Interviewer: The target is the HTH-type transcriptional repressor YtrA: MELPIRLSKSSREPIYHQIENQLKALIAGGQLPEGTPLPSIRALSKDLETSAITIRRAYQDLEYQGFIQTTQGKGTFVAQVEDSMKQQVKVSEVYQTIENAVETALSYDYTIEQIKEIFTEVIDSHRKGGS

The starting minibinder is: SPEEALEEFLLQVRLLYQFFTNQMEALIQAVIEARRAGNERELRKVLQEIRQAIQSHPQDLRAAVKEFREDLEEAAAQ

The two are predicted to dock like this:
């Protein structure tokens, strides 16, 4: 199985955390349903050209948080995740996306007031119920 | 084989070092930017991220050494 994971090697965010967050998003979004087998640590390490130590850390954290489950002798699988945890991941992703947009605008010397106006215009263009 | 274990170990160490170096460069740049902006909250956050990276890297190296030793022991037991 090939996972749609894209790593930034120039990011200040550690690689294991990037892997963690992208897998959580896939699980919360339903792209990796409960029971889906994940690649072995060695296979993912090869696919992502990332240390097996890094992959193991990401898998351990995800298992501790309840997103994946390892069955000895059978491998690692997507766990049964509560809806509240999935919602929490989705909210966090939205906040991160908006934060990144704000940082981009600030890097182009937009003021906070200009950024607020841009968000208002974007939101207004997506009128509710656009049905 | 012992040769394959060594090659794998060296690859693991190279990857760990490469990623640590890249992360540290990005963190140092973030420090510079936070200081220029006078953003004390961001500065504290980035410095904590640096501390965490410095603490984590030796742990990762020790894990790689442990796996290398285990691989050599497995090869010798065959």
């Amino acid at each position: 199985m090939e996972l749609p994971i894209r790593l930034s090697k120039s990011s200040r965010e550690p690689i294991y955390h990037q892997i963690e967050n992208q897998l959580k998003a896939l699980i919360a979004g339903g792209q990796l349903p409960e029971g889906t087998p994940l690649p072995s640590i060695r296979a993912l390490s090869k696919d992502l050209e990332t240390s097996a130590i890094t992959i193991r850390r990401a898998y351990q954290d995800l298992e501790y948080q309840g997103f994946i489950q390892t069955t000895q002798g059978k491998g690692t699988f997507v766990a049964q995740v509560e809806d509240s945890m999935k919602q929490q991941v989705k909210v966090s992703e939205v906040y991160q996306t908006i934060e990144n947009a704000v940082e981009t605008a600030l890097s182009y010397d937009y003021t906070i007031e200009q950024i607020k106006e841009i968000f208002t215009e974007v939101i207004d263009s997506h009128r509710k119920g656009g049905s | 084989s012992p040769e394959e274990a060594l090659e794998e170990f060296l690859l693991q160490v190279r990857l760990l070092y490469q990623f640590f170096t890249n992360q540290m460069e990005a963190l140092i740049q973030a420090v510079i930017e936070a200081r220029r902006a006078g953003n004390e909250r961001e500065l504290r956050k980035v410095l904590q991220e640096i501390r965490q990276a410095i603490q984590s890297h030796p742990q990762d190296l020790r894990a790689a050494v442990k796996e290398f030793r285990e691989d050599l022991e497995e090869a010798a037991a065959q």

Designer: All structures and binding effects here come from prediction, so they are presumably reasonable guesses rather than measurements.

Interviewer: The first trial changes the binder from Q to K at position 18, A to V at 26 and E to V at 67. What happens?

Designer: Predicted affinity is higher, and this becomes the parent. In helix 1, the larger V26 touches target S10 as well as R12, and nearby N22 now meets target K9. Yet K18 brings a like charge near K9, and V67, in helix 2, gives up a salt bridge to target R56. Added packing may outweigh those costs, but no substitution is isolated.

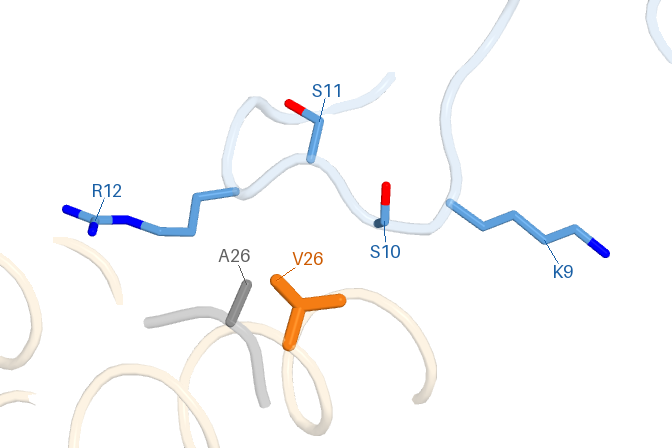
A to V at position 26 beside target S10 and R12, with the old side chain gray, the new orange and target residues blue. Only one of the repeated predictions is pictured each time, with dashes for its possible hydrogen bonds; the text follows the consensus of the predictions, so the two can differ.

Interviewer: What about E to G at position 8, L to M at 16 and E to Y at 49?

Designer: It is predicted to bind much worse, with no reliable placement on the target. Y49 cannot keep the salt bridge to target R12, M16 alters the packing against target S51 and I53, and glycine may loosen helix 1.

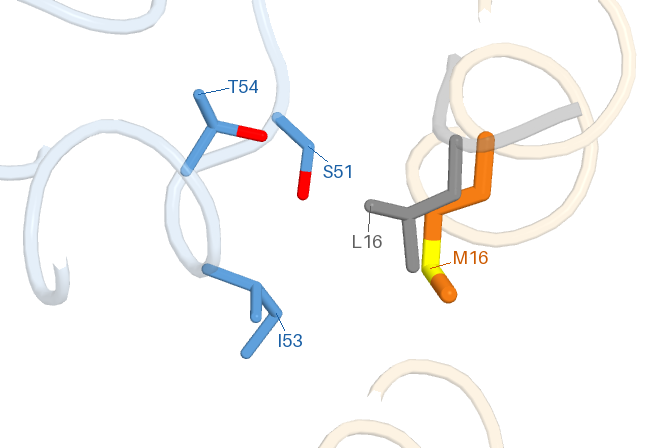
L to M at position 16, with target S51, I53 and T54.

Interviewer: And S to G at position 56?

Designer: That is predicted to be harmful. The serine in helix 2 hydrogen-bonds to target R57, whereas glycine has no side chain and makes no lasting contact.

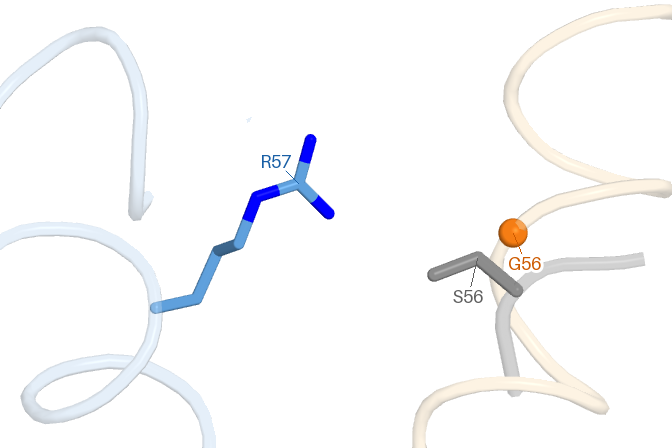
S to G at position 56, with target R57.

Interviewer: Next come F to D at position 19, V to P at 26 and D to E at 60.

Designer: Predicted affinity is far lower, and the binding mode is uncertain. Proline may disrupt helix 1 where it meets target S10 and R12. However, F19's contact with target I15 and D60's salt bridge to target R57 are also at stake.

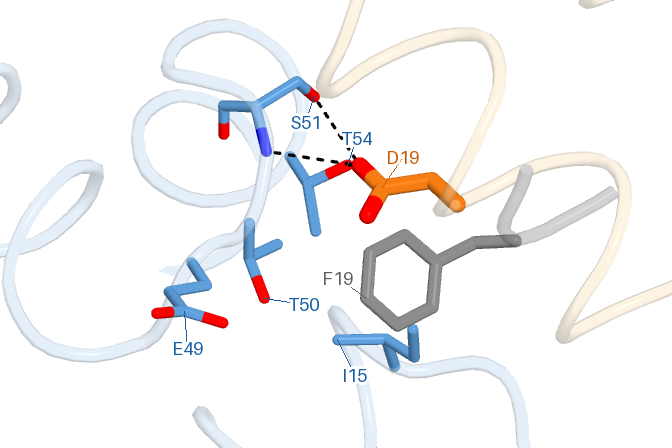
F to D at position 19, with target I15, T50 and S51.

Interviewer: How about Q to H at position 12, L to K at 15 and V to A at 26?

Designer: These are predicted to be very harmful, leaving no convincing complex. The parent's Q12 hydrogen-bonds to target S51 and the A52 backbone, while L15 lies against target E49, T50 and S51. Histidine may miss those bonds, and lysine puts charge where leucine packs.

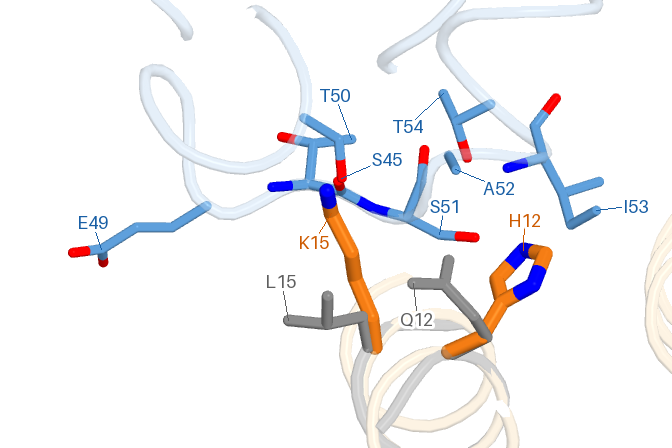
Q to H at position 12 and L to K at 15, with target T50, S51 and A52.

Interviewer: What does Q to L at position 23 do alone?

Designer: The design is predicted to bind much worse and has no dependable pose. In this parent Q23 simply rests against target P14, which leucine could plausibly do too, so the contacts don't explain the drop.

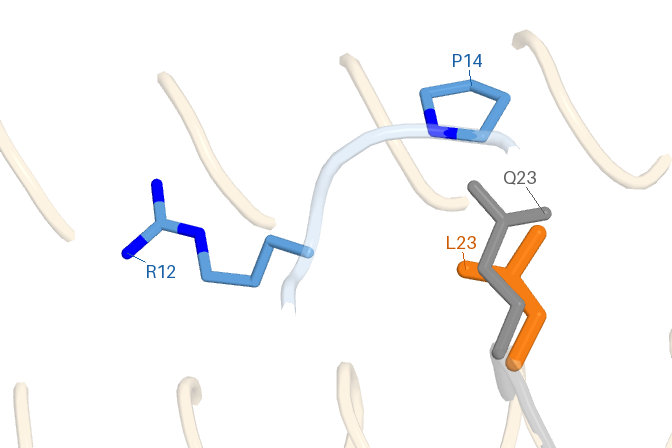
Q to L at position 23, with target R12 and P14.

Interviewer: Then Q to Y at position 12, L to Y at 27 and D to I at 60?

Designer: Predicted affinity is much lower, without a clear docking position. Isoleucine cannot pair with target R57, and the bulky tyrosines may fit poorly where Q12 meets target S51 and L27 meets target R12.

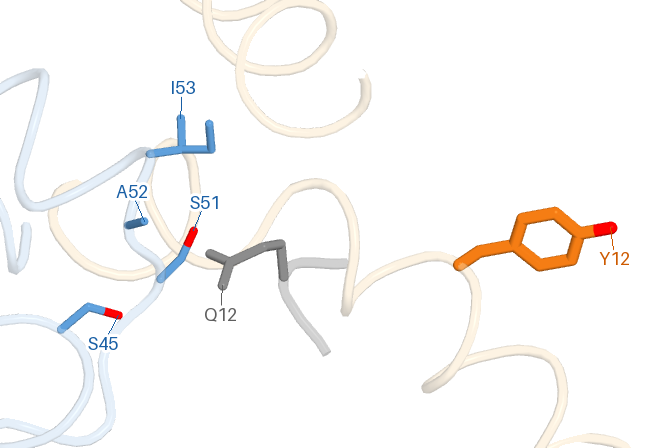
Q to Y at position 12, with target S51 and A52.

Interviewer: And N to D at position 22, L to D at 27 and D to N at 60?

Designer: This is predicted to be very harmful, and no trustworthy pose emerges. Acids near target K9 and R12 might look attractive, but D27 sacrifices leucine's nonpolar surface, and N60 lacks the charge that pairs with target R57.

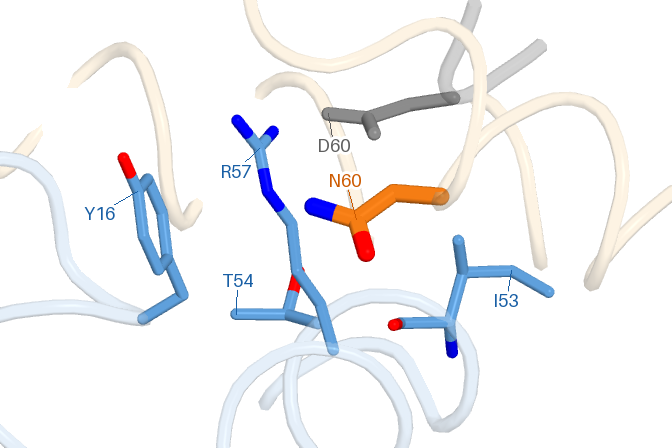
D to N at position 60, with target I53 and R57.

Interviewer: What about just V to F at position 26?

Designer: It is predicted to bind far worse, with its placement unresolved. Valine sits against target S10 and R12, and I infer that this loop leaves too little room for a ring.

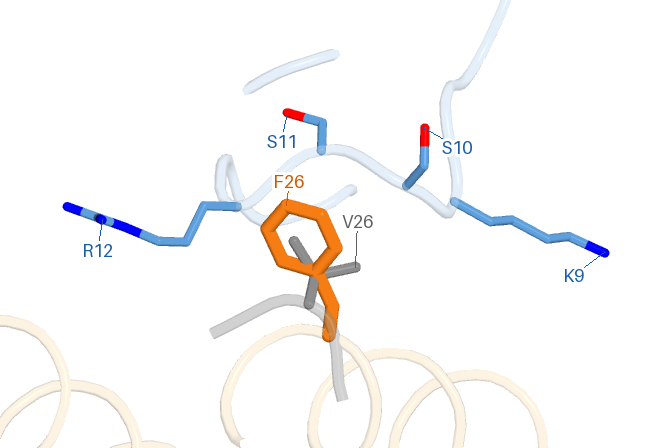
V to F at position 26, with target S10 and R12.

Interviewer: And E to D at binder position 49?

Designer: Predicted affinity is lower. Glutamate forms a salt bridge from helix 2 to target R12, while aspartate, one carbon shorter, only grazes it. Reach seems to matter as well as charge.

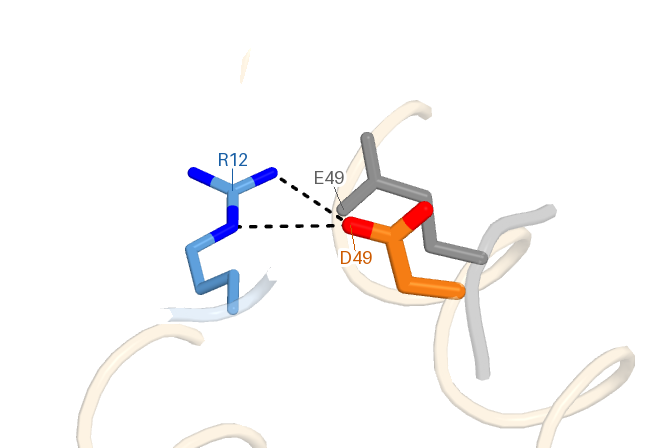
E to D at binder position 49, with target R12.

Interviewer: Now E to D at position 8, K to R at 18, V to A at 26 and E to F at 42.

Designer: The set is predicted to be very harmful, with no settled pose. F42 cannot keep the salt bridge to target R12, and A26 offers less surface to the same loop. The other two preserve charge, though their effects can't be separated.

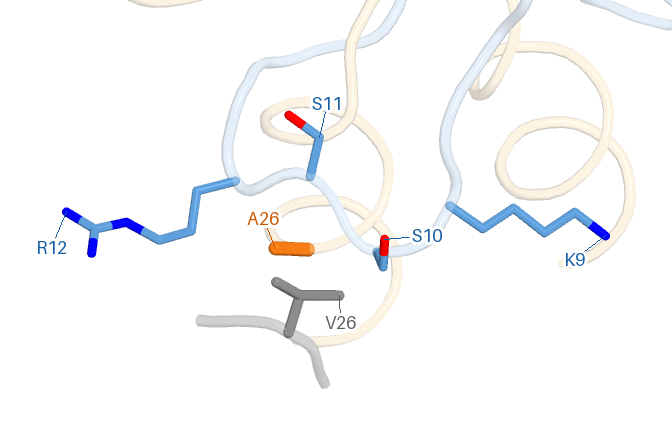
V to A at position 26, with target S10 and R12.

Interviewer: What about E to D at position 8, Q to L at 23, Q to R at 55 and K to Q at 66?

Designer: This is predicted to bind better and becomes the parent. L23 lies against target R12 as well as P14, while the other three make no persistent target contact. Since L23 alone fares badly, its effect apparently depends on its companions, in a way the contacts don't reveal.

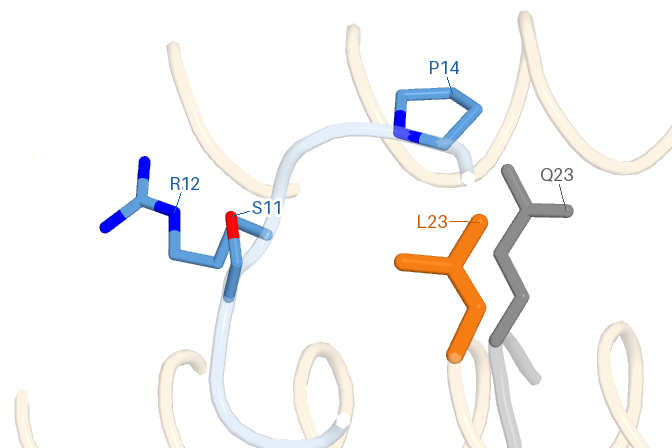
Q to L at position 23, with target R12 and P14.

Interviewer: Suppose we take L to Q at position 23, V to A at 26 and V to E at 67.

Designer: Predicted affinity is far lower, although Q23 hydrogen-bonds to the target's R12 backbone and E67 regains the salt bridge with target R56. Binder N22 loses its hold on target K9, so the fit along this loop may matter more than the added polar bonds.

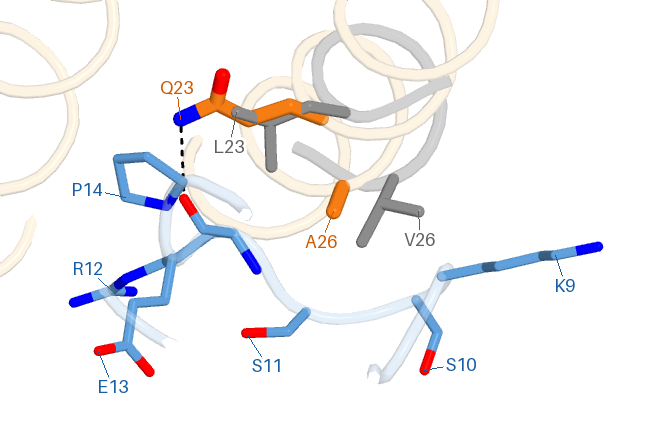
L to Q at position 23 and V to A at 26, with target K9, R12 and P14.

Interviewer: And V to M at position 67?

Designer: It is predicted to be harmless, with about the same affinity, so the parent stays. Valine hardly reaches the target, whereas methionine touches its R42, A52 and I53, and binder D8 and D71 pair with R42. These extra contacts bring no evident gain.

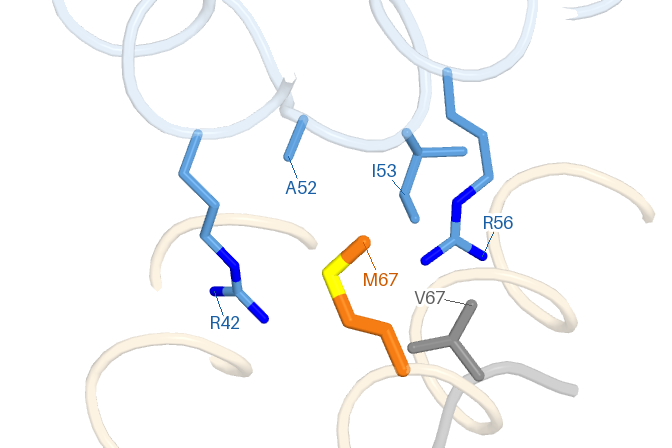
V to M at position 67, with target R42, A52 and I53.

Interviewer: Next, L to F at position 15, L to D at 16 and D to F at 60?

Designer: The design is predicted to bind much worse and cannot be placed reliably. D16 would put a charge against the target's nonpolar I53, F60 forfeits the salt bridge to target R57, and F15 may crowd target T50 and S51.

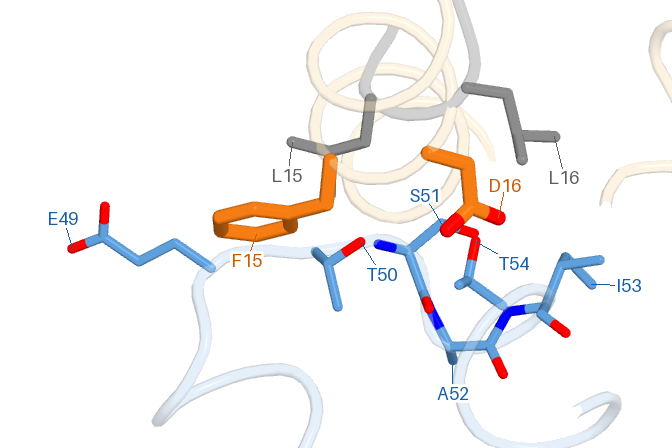
L to F at position 15 and L to D at 16, with target T50, S51 and I53.

Interviewer: What does F to D at position 19 do by itself?

Designer: It is predicted to be helpful, giving a new parent. Aspartate keeps the contact with target I15 and hydrogen-bonds to target T50, whose hydroxyl probably suits it better than a ring. Binder D8 also gains a salt bridge to target R42. The earlier drop with D19 may therefore reflect its companions or the different parent.

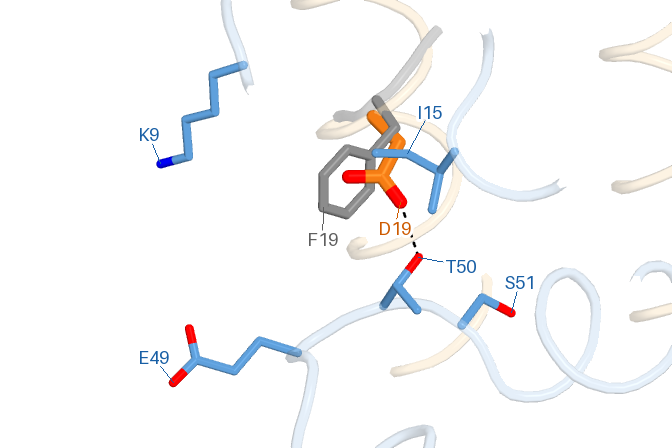
F to D at position 19, with target I15 and T50.

Interviewer: How about D to H at position 19, L to R at 23 and V to A at 26?

Designer: Predicted affinity is much lower. H19 and R23 hydrogen-bond to the target backbone at E49 and R12, respectively, but the bond to T50 disappears. Binder N22 and S56 also lose their bonds to target K9 and R57, and L16 leaves target I53, suggesting a wider shift in fit.

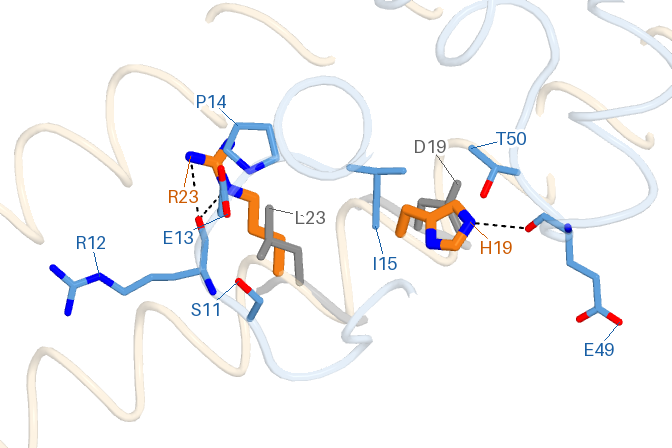
L to R at position 23 and D to H at 19, with target R12, T50 and E49.

Interviewer: And L to G at position 15, D to S at 19 and N to H at 22?

Designer: They are predicted to be very harmful. G15 scarcely touches target S51, S19 loses target I15 and T50, and H22 meets target K9 without asparagine's backbone hydrogen bond. Each gives something up, so all may contribute.

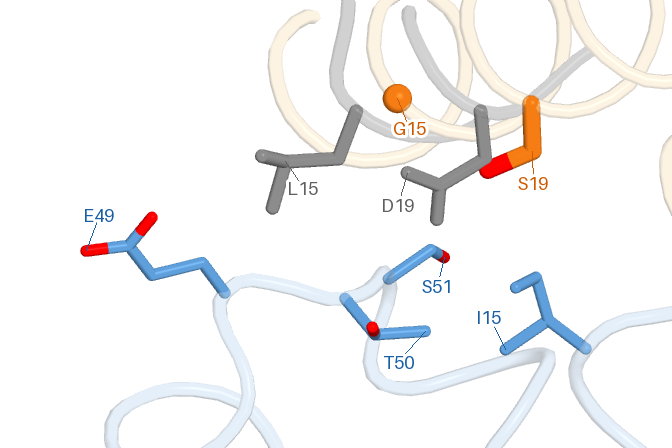
L to G at position 15 and D to S at 19, with target I15, T50 and S51.

Interviewer: Which design comes out best?

Designer: The parent with D19, which is predicted to bind far better than the start. It also carries D8, K18, L23, V26, R55, Q66 and V67: SPEEALEDFLLQVRLLYKDFTNLMEVLIQAVIEARRAGNERELRKVLQEIRQAIRSHPQDLRAAVQVFREDLEEAAAQ

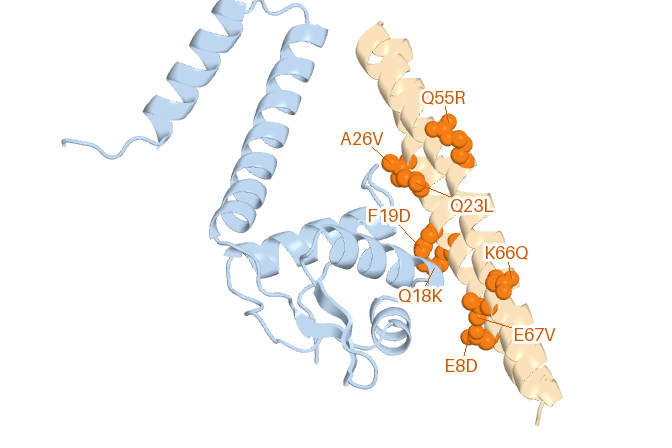
The final complex, with the target pale blue, the binder pale orange and side chains that differ from the start as orange spheres.

Interviewer: So what does this target want?

Designer: The predictions favor surrounding target R12 with nonpolar binder residues L23, V26 and L27, plus glutamates at 42 and 49, although L23 depends on context. Binder Q12, D19 and N22 supply hydrogen bonds to target S51, T50 and the K9 backbone. Leucines at 15 and 16 cover the stretch from target T50 to I53, while binder S56 and D60 hold target R57.

Single substitutions argue against a ring at 26, a shorter acid at 49 and glycine at 56, and for aspartate at 19. The other preferences rest on contacts and combined changes, so they are less certain.